Reading an antibody interface on a Neobacillus carboxymuconolactone decarboxylase family protein

The surface this antibody covers is built mostly from helices, with aromatic and small side chains lying among polar and charged ones. It belongs to a carboxymuconolactone decarboxylase family protein from Neobacillus, and the sequence used may represent just one domain. The binder is an Fv, a pair of heavy-chain and light-chain variable domains.

Target sequence: MQQKTTKDWRDTIKEYDPEMDEKLFNYIGHILARESEIPRKYKELLLVATSSAMRNLSSLESHAQGALNHGATKKEIYEAISLASLSAGVPAFIEGLKVLEQLK

Starting Fv: VH: EVQLVESGGGLVRPGRSLRLSCTVSGFTLSSYPMSWVRQAPGKGLEWISFIGLKKYGGTKEYAASVKGRFTISRDDSKNIAYLQMNSLKTEDTAVYYCTRSLPYYFEGRDIINMDVWGQGTTVTVSS VL: DIQMTQSPSSLSASVGDRVTITCRTSQDISYYLAWYQQKPGKAPKLLIFDTSSLHTGVPSRFSGSGSGTVFTLTISSLQPEDFAAYYCQQNFSRPVTFGQGTRLEIK

This is the structural model for those sequences.
Amino acid sequence: MQQKTTKDWRDTIKEYDPEMDEKLFNYIGHILARESEIPRKYKELLLVATSSAMRNLSSLESHAQGALNHGATKKEIYEAISLASLSAGVPAFIEGLKVLEQLK
Amino acid sequence: EVQLVESGGGLVRPGRSLRLSCTVSGFTLSSYPMSWVRQAPGKGLEWISFIGLKKYGGTKEYAASVKGRFTISRDDSKNIAYLQMNSLKTEDTAVYYCTRSLPYYFEGRDIINMDVWGQGTTVTVSS
Amino acid sequence: DIQMTQSPSSLSASVGDRVTITCRTSQDISYYLAWYQQKPGKAPKLLIFDTSSLHTGVPSRFSGSGSGTVFTLTISSLQPEDFAAYYCQQNFSRPVTFGQGTRLEIK
């Protein structure tokens, strides 16, 4: 019986299907980590906005941290969260602000 | 001002134990995954252990060369990480660095990019 | 375990030269590759992560490229402070592994 509160989703996939784990992690690298037309900072900010619109706060936190790691400011993250209000309404924006308040 | 300081190294005989401490300042330990990396004299870098965040289960990982002999731990309230080294061998002789990783980029991804390193503590295991 | 092989093992170059160091991996690691610099007697410093992302404070003369199984670190105009050992590290799978290192000497 595992004692963790959450298991890394990669560990779960690897346990059942290690080939799928490798393909999925490679797929993520191709879209997100590859140098391309949209610099990584802005890819992360776009994912902040879409995660906020989806009310996926754990993804929002991950991509906000990714944005910071690539030179974004907290103000830029705030603005990305605020864009969610135009597609998903003010409540999505308000929920996203909770993540911003917790960022280092 | 972000700093990691290792301590507890020294000269020991094979079969004995040592505990290394890594004291951090300028950041909150509870927010960062930590690793230990060692470098034998004149050799390259070897990752040997990792400990994740408590809120994600505090996952501990080890390189095969130390698994079963070394134990990583953290005391977030004291801002100290530890490496307990048991059954030491001469091949464990190295400079030991504690490191922190950049925080996670993507939920559920376990990424080790070690952005801050201590200056290292020397462990010499000889008969 | 994923084996990482750097080339060359050592090189000498003059201030102002363009220098390229290569890291080859035993399997496809996508873009999950970091580069570290280590000066004699000092701890390593992170230069680049995710193949091409410069860590904060790293001079723009450093760049990284590649994908899959072949990656490069380039110093566009070598400076005297760039004398160091350089290590690649993969983040695709556990255990994380380093290349054997490349020693850069300034002529």
């Amino acid at each position: 019986m595992q004692q963790k509160t959450t298991k890394d989703w990669r560990d779960t996939i690897k346990e059942y299907d290690p080939e799928m784990d490798e393909k999925l992690f490679n797929y993520i690298g191709h879209i997100l980590a590859r140098e391309s037309e949209i610099p990584r900072k802005y890819k992360e900010l776009l994912l902040v906005a879409t995660s906020s619109a989806m009310r996926n706060l754990s993804s929002l936190e991950s991509h906000a941290q990714g944005a910071l790691n690539h030179g974004a400011t907290k103000k830029e993250i705030y603005e990305a969260i605020s864009l969610a209000s135009l597609s998903a309404g003010v409540p999505a924006f308000i929920e996203g602000l909770k993540v911003l308040e917790q960022l280092k | 001002e972000v700093q990691l300081v290792e301590s507890g190294g020294g000269l020991v005989r094979p079969g004995r134990s040592l505990r290394l401490s890594c004291t951090v300042s300028g950041f909150t330990l509870s927010s960062y995954p930590m690793s230990w990396v060692r470098q034998a004299p004149g050799k390259g870098l070897e990752w040997i252990s990792f400990i994740g965040l408590k809120k994600y289960g505090g996952t501990k990982e080890y390189a095969a060369s130390v698994k079963g002999r070394f134990t990583i731990s953290r005391d977030d309230s004291k801002n100290i990480a530890y490496l307990q080294m048991n059954s030491l061998k001469t091949e464990d002789t190295a400079v030991y660095y504690c490191t922190r990783s950049l925080p996670y980029y993507f939920e559920g991804r376990d990424i080790i990019n070690m952005d801050v390193w201590g200056q290292g503590t020397t462990v010499t295991v000889s008969s | 375990d994923i084996q990482m092989t750097q080339s060359p093992s050592s090189l000498s170059a003059s201030v102002g030269d363009r220098v390229t160091i290569t890291c080859r991996t035993s399997q496809d690691i996508s873009y999950y590759l970091a580069w570290y610099q280590q000066k004699p007697g000092k701890a390593p410093k992170l230069l680049i992560f995710d193949t091409s992302s410069l860590h904060t404070g790293v001079p723009s003369r450093f760049s990284g490229s590649g994908s899959g199984t072949v990656f490069t670190l380039t110093i566009s105009s070598l400076q005297p402070e760039d004398f160091a050992a350089y290590y690649c590290q993969q983040n695709f799978s556990r255990p994380v592994t380093f290349g054997q290192g490349t020693r850069l000497e300034i002529k």

Every structure and every effect on binding described here is computed, not measured. Numbering runs sequentially along each chain and follows no antibody convention. Each mutant is made from the template, meaning the best design so far, and is compared with it.

1. Light-chain Y31, in CDR-L1, lies across target G29, H30, A33 and R34. What does the swap Y31L do? Prediction: it weakens binding, so the template keeps its tyrosine. Leucine still meets target G29, A33 and R34 but no longer reaches H30. The broad aromatic ring probably covers this stretch better than a shorter, branched side chain can. The pose also shifts, bringing heavy-chain E107 near both the opposite charge of target R40 and the like charge of target E44.

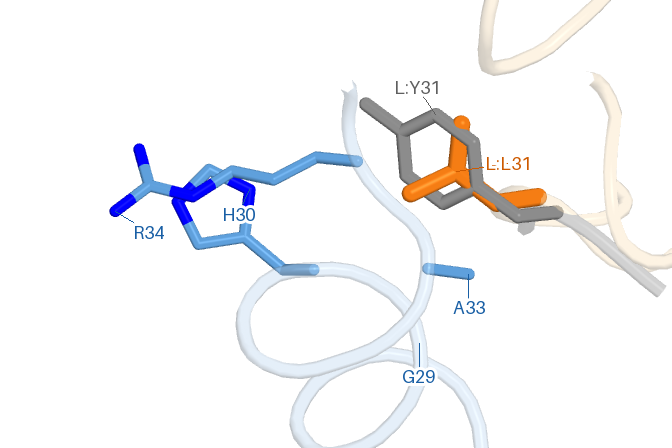
Light-chain Y31L beside target G29, H30, A33 and R34, with the old side chain in gray, the new one in orange and target residues in blue. Each close-up shows one of several predicted models, with close polar atoms joined by dashes; the description keeps to bonds found in a majority of the models.

2. Heavy-chain S31, in CDR-H1, only grazes target K104. How does S31D fare? Prediction: binding is essentially unchanged, and the swap is not kept. Aspartate rests against the lysine without forming a salt bridge, while light-chain F49 loses touch with target N69. K104 ends the target sequence and is probably mobile and wet, so an opposite charge beside it may earn little.

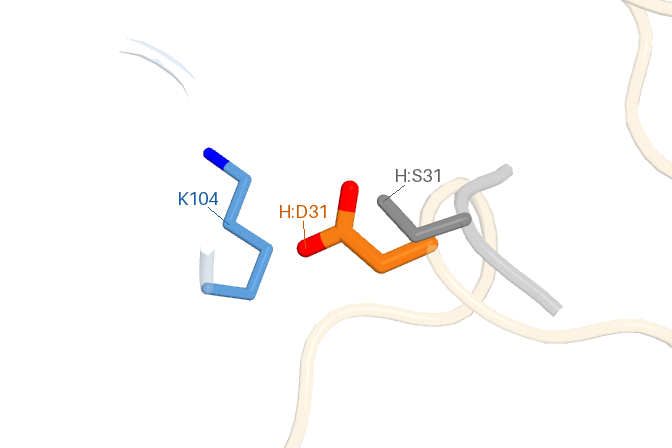
Heavy-chain S31D beside target K104.

3. Light-chain Y32, in CDR-L1, sits against target F25 and G29 and hydrogen-bonds to the backbone of both. What follows from Y32W? Prediction: the swap is expected to help, and this mutant becomes the template. Tryptophan retains the hydrogen bond to the F25 backbone and extends its reach to target I28 and A33, while still covering F25 and G29. Glycine and alanine leave room on a helix face for a large flat ring, and the extra nonpolar contact likely outweighs the lost hydrogen bond to G29.

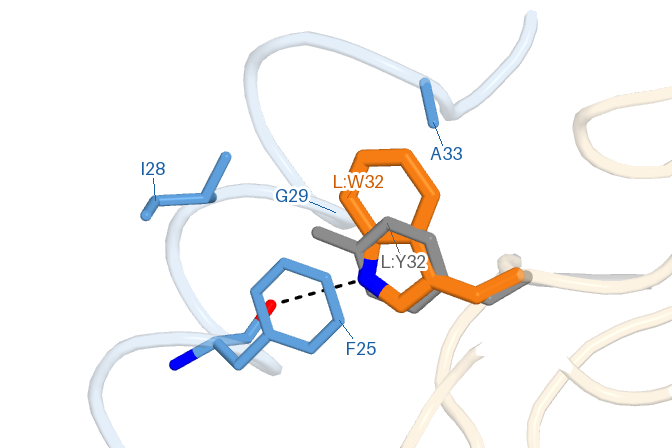
Light-chain Y32W with target F25, I28, G29 and A33.

4. Heavy-chain E107, in CDR-H3, leans on target W9. What is the effect of E107W? Prediction: stronger binding, so the swap is carried forward. The new ring touches target I28 as well as W9. Nearby, heavy-chain F106 gains target F25, and heavy-chain Y56 and the Y105 backbone form hydrogen bonds to target Q65, although heavy-chain P103 leaves that residue. A carboxylate is costly to bury among nonpolar groups, so an aromatic side chain plausibly suits this spot better.

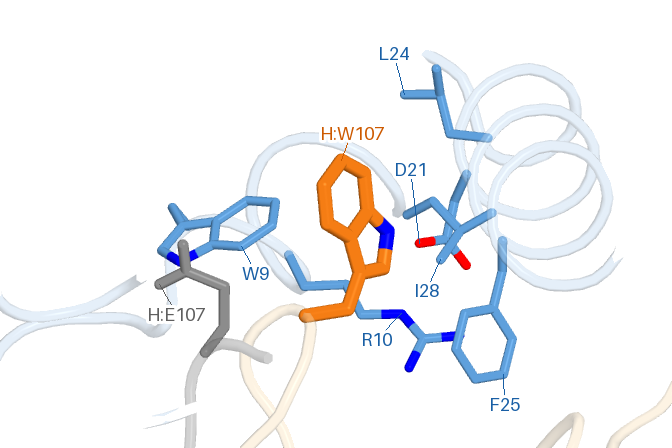
Heavy-chain E107W among target W9, R10, D21, L24, F25 and I28.

5. Heavy-chain Y32, in CDR-H1, makes only glancing contact with target K104. Does Y32Q matter? Prediction: it makes no appreciable difference, and the template stands. Glutamine is just as loosely associated with K104. As with its neighbor at position 31, this residue seems too peripheral for the change to count.

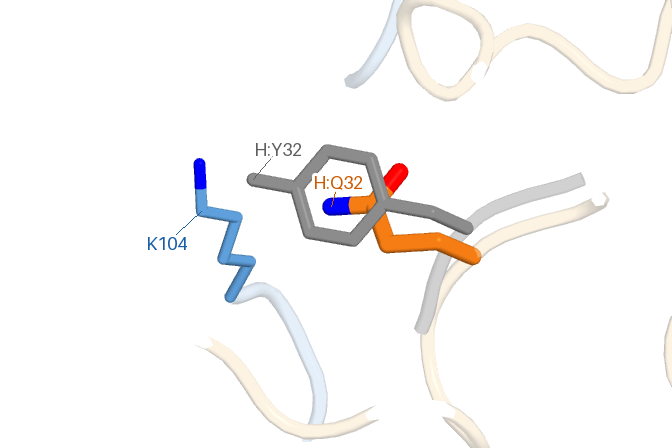
Heavy-chain Y32Q near target K104.

6. Heavy-chain K55, in CDR-H2, forms a salt bridge with target E61, and heavy-chain F106, in CDR-H3, nestles among target F25, I28, L32 and H63. What happens when K55N and F106I are made together? Prediction: the pair is expected to hurt, and neither swap is kept. Asparagine gives up the salt bridge and merely brushes target Q2 and Q3. Isoleucine holds I28 and H63 but loses F25 and L32. The hydrogen bonds from heavy-chain Y56 and Y105 to target Q65 also disappear, while heavy-chain R109 gains a salt bridge with target D21. Either the lost charge pair or the reduced nonpolar contact could be responsible, and this mutant cannot separate them.

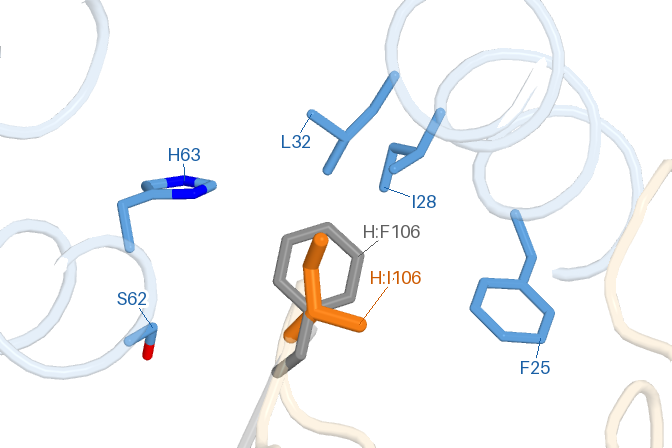
Heavy-chain F106I with target F25, I28, L32, S62 and H63.

7. Light-chain F92, in CDR-L3, rests on target E22 and F25. What does adding a hydroxyl through F92Y do? Prediction: binding weakens, so phenylalanine stays. Tyrosine keeps F25 but loses E22. Light-chain D28 and S30 lose their hydrogen bonds to target N26, and heavy-chain F106 slips off target F25. The hydroxyl may be hard to accommodate here, nudging the ring and unsettling its neighbors.

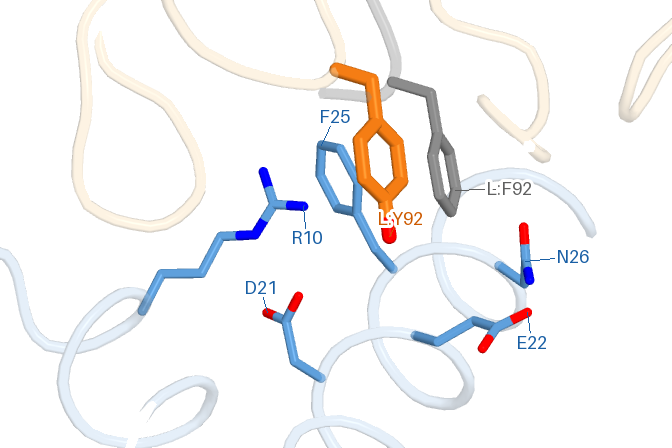
Light-chain F92Y with target R10, D21, E22, F25 and N26.

8. Heavy-chain L102, in CDR-H3, lies against target N69. How does L102S compare? Prediction: the swap is expected to hurt and is set aside. Serine does hydrogen-bond to N69, but the backbone of heavy-chain P103 stops doing so, and the bonds from heavy-chain Y56 and Y105 to target Q65 are lost. New contacts elsewhere, including heavy-chain P103 and Y104 against Q65, do not compensate. Leucine's bulk may help position the loop, even though the residue it faces is polar.

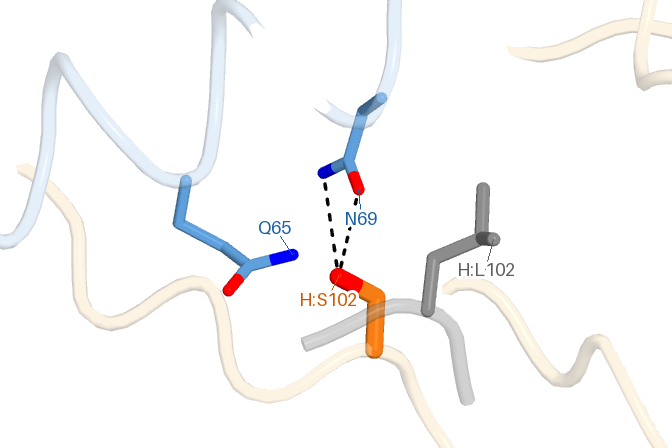
Heavy-chain L102S with target Q65 and N69.

9. Heavy-chain G108, in CDR-H3, skims target D8, W9 and R10. What comes of G108E? Prediction: weaker binding, and the template retains glycine. Glutamate finds no lasting partner on the target. Heavy-chain D110 ends up close to the like charge of target D8, heavy-chain Y56 loses its hydrogen bonds to target E61 and Q65, and heavy-chain Y104 loses its bond to target R40. Glycine permits backbone angles that other residues resist, so the loop may need it to hold its shape.

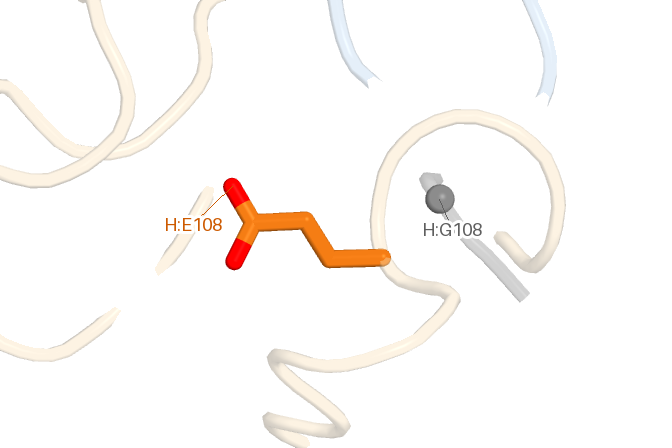
Heavy-chain G108E, with the old binder laid onto the new pose and no target residue close enough to be drawn.

10. Light-chain W32 covers target F25, I28, G29 and A33 and hydrogen-bonds to the F25 backbone. What does W32L do? Prediction: it weakens binding, and tryptophan remains. Leucine touches only F25 and has no side-chain group that can make the hydrogen bond. Heavy-chain Y104 also loses target R40, and light-chain D28 moves near the like charge of target E22. Taken with mutant 3, this suggests that the site rewards a wide ring with a hydrogen-bond donor, and that hydrophobicity alone is not enough.

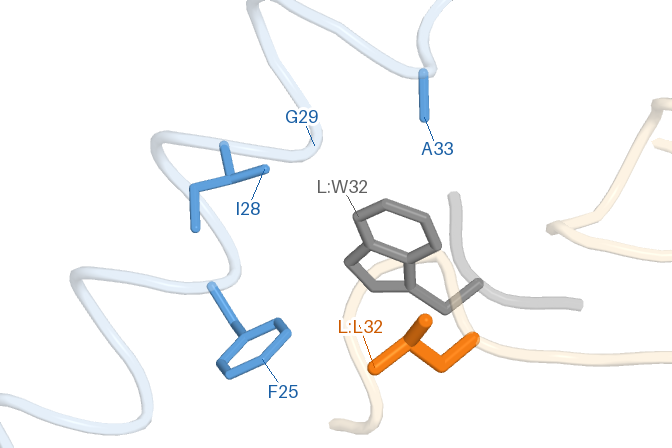
Light-chain W32L with target F25, I28, G29 and A33.

11. Light-chain Y31 still spans target G29, H30, A33 and R34, while light-chain S53, in CDR-L2, hydrogen-bonds to target H70. What is the result of Y31I with S53Y? Prediction: the combination is expected to hurt, leaving the template as it is. Isoleucine reaches only G29 and A33, and light-chain W32 loses target I28. The new tyrosine lies against H70 and bonds to its backbone, and light-chain D50 also gains a bond to H70. Reduced coverage at position 31 would echo mutant 1, but neither of these swaps is tested alone.

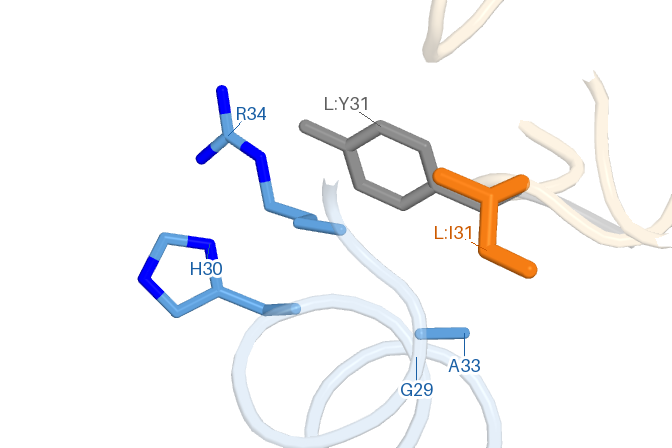
Light-chain Y31I with target G29, H30, A33 and R34.

12. Heavy-chain R109, in CDR-H3, touches target R10 and sits near the positive charges of both R10 and K14. Heavy-chain D115, in the same loop, has no stable contact with the target. What do R109Y and D115E do together? Prediction: they strengthen binding, and both enter the template. Tyrosine settles against target D8, W9, R10 and F25 and hydrogen-bonds to R10, while E115 remains out of contact. Heavy-chain T59 and K60 now engage target K4, T5 and T6, although heavy-chain Y56 and Y105 lose their bonds to target Q65. Replacing a repelled charge with a well-seated ring is the likelier explanation, but an indirect contribution from D115E cannot be excluded.

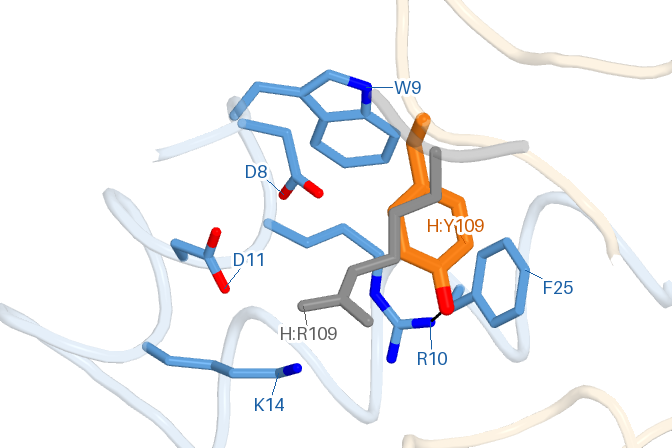
Heavy-chain R109Y among target D8, W9, R10, D11, K14 and F25.

13. Heavy-chain T59, in CDR-H2, contacts target K4 and hydrogen-bonds to target T6. What about T59Q? Prediction: binding stays about level, so the swap is not adopted. Glutamine keeps K4 but drops the bond to T6, and light-chain F92 picks up target N26. That hydrogen bond may be worth little, or the new contact may offset its loss.

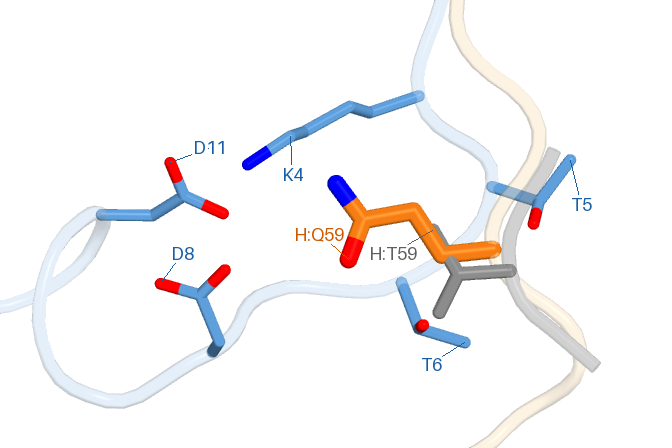
Heavy-chain T59Q with target K4, T5, T6, D8 and D11.

14. Light-chain S30, in CDR-L1, tucks against target N26 and hydrogen-bonds to its backbone. How does S30H fare? Prediction: the swap is expected to hurt, and serine is retained. Histidine still touches and hydrogen-bonds to N26, but the backbone bond is gone, as is the bond from light-chain D28 to N26. A small side chain probably lets both binder residues approach the helix closely.

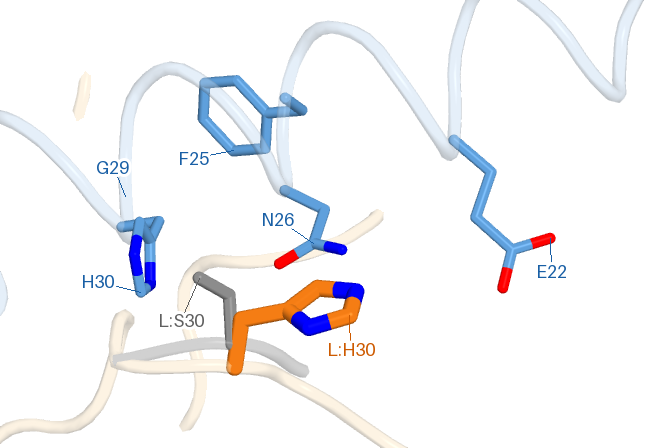
Light-chain S30H with target E22, F25, N26, G29 and H30.

15. Light-chain S30 holds target N26, and its neighbor Y31 covers target G29, H30, A33 and R34. What happens with S30R and Y31W together? Prediction: binding weakens sharply, and both swaps are discarded. Arginine hardly meets N26 and loses the backbone hydrogen bond, whereas tryptophan touches the same four residues as tyrosine. Farther away, heavy-chain T59 and K60 lose their hydrogen bonds to target T6 and T5. Extra bulk at position 30 is a plausible cause given mutant 14, though the larger ring at 31 may also shift the pose.

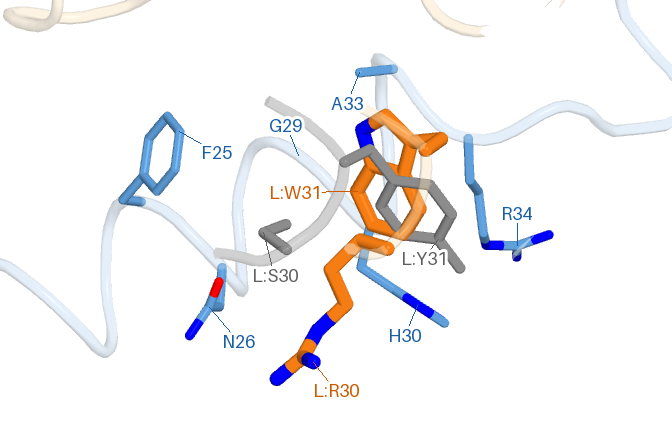
Light-chain S30R and Y31W with target F25, N26, G29, H30, A33 and R34.

16. Heavy-chain G58, in CDR-H2, lightly brushes target T5. What does G58N change? Prediction: binding is much the same, and the template is unaltered. Asparagine is equally marginal to T5. Light-chain F92 gains target N26, while heavy-chain L102 loses target N69. This position appears to have room for a side chain, but offers asparagine little to hold.

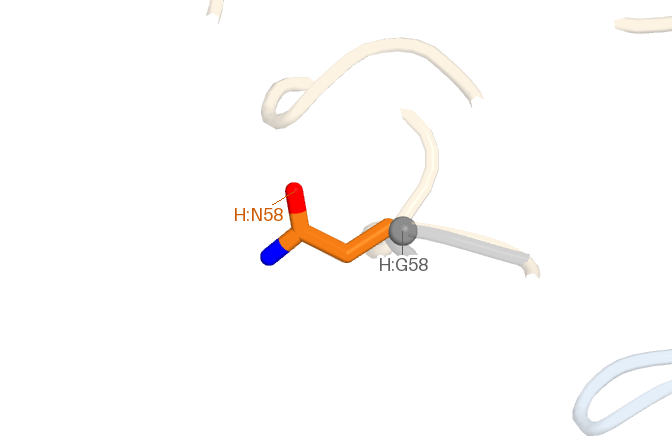
Heavy-chain G58N, with no target residue close enough to be drawn.

The best design overall is mutant 12, which carries light-chain Y32W and heavy-chain E107W, R109Y and D115E. It is predicted to bind far more strongly than the starting Fv, and its interface is modelled with confidence.

Final Fv: VH: EVQLVESGGGLVRPGRSLRLSCTVSGFTLSSYPMSWVRQAPGKGLEWISFIGLKKYGGTKEYAASVKGRFTISRDDSKNIAYLQMNSLKTEDTAVYYCTRSLPYYFWGYDIINMEVWGQGTTVTVSS VL: DIQMTQSPSSLSASVGDRVTITCRTSQDISYWLAWYQQKPGKAPKLLIFDTSSLHTGVPSRFSGSGSGTVFTLTISSLQPEDFAAYYCQQNFSRPVTFGQGTRLEIK

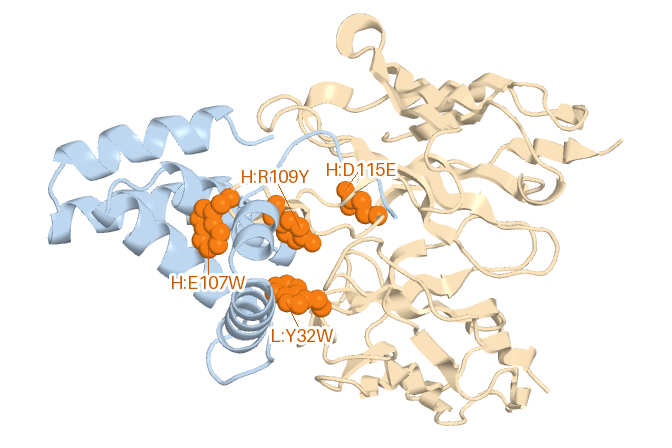
The whole final complex, with the target in pale blue, the binder in pale orange and side chains that differ from the start as orange spheres.

The predictions favor aromatic side chains over the target surface formed by W9, F25, I28, G29, L32 and A33. In the light chain, that means tryptophan at 32 and phenylalanine at 92, with tyrosine at 31 reaching on to target H30 and R34. In the heavy chain, tryptophan is favored at 107, where it finally lies against target W9, S58 and S59. Heavy-chain F106 and Y109 complete the cluster, although each is tested only in a paired swap.

Around this core, the predictions favor a small hydrogen-bonding serine at light-chain 30 for target N26, leucine at heavy-chain 102 beside target N69, and glycine at heavy-chain 108. The final model also has salt bridges from heavy-chain K55 to target E61 and from light-chain D50 to target R40, and backbone pairing between the heavy-chain framework and target Q3 and T5. The swaps tried at heavy-chain 31, 32, 58 and 59 make little predicted difference. The changes to avoid are aliphatic replacements for the CDR-L1 rings, added bulk at light-chain 30, a hydroxyl at light-chain 92, an acid at heavy-chain 107 or 108 and, probably, a positive charge facing target R10 and K14.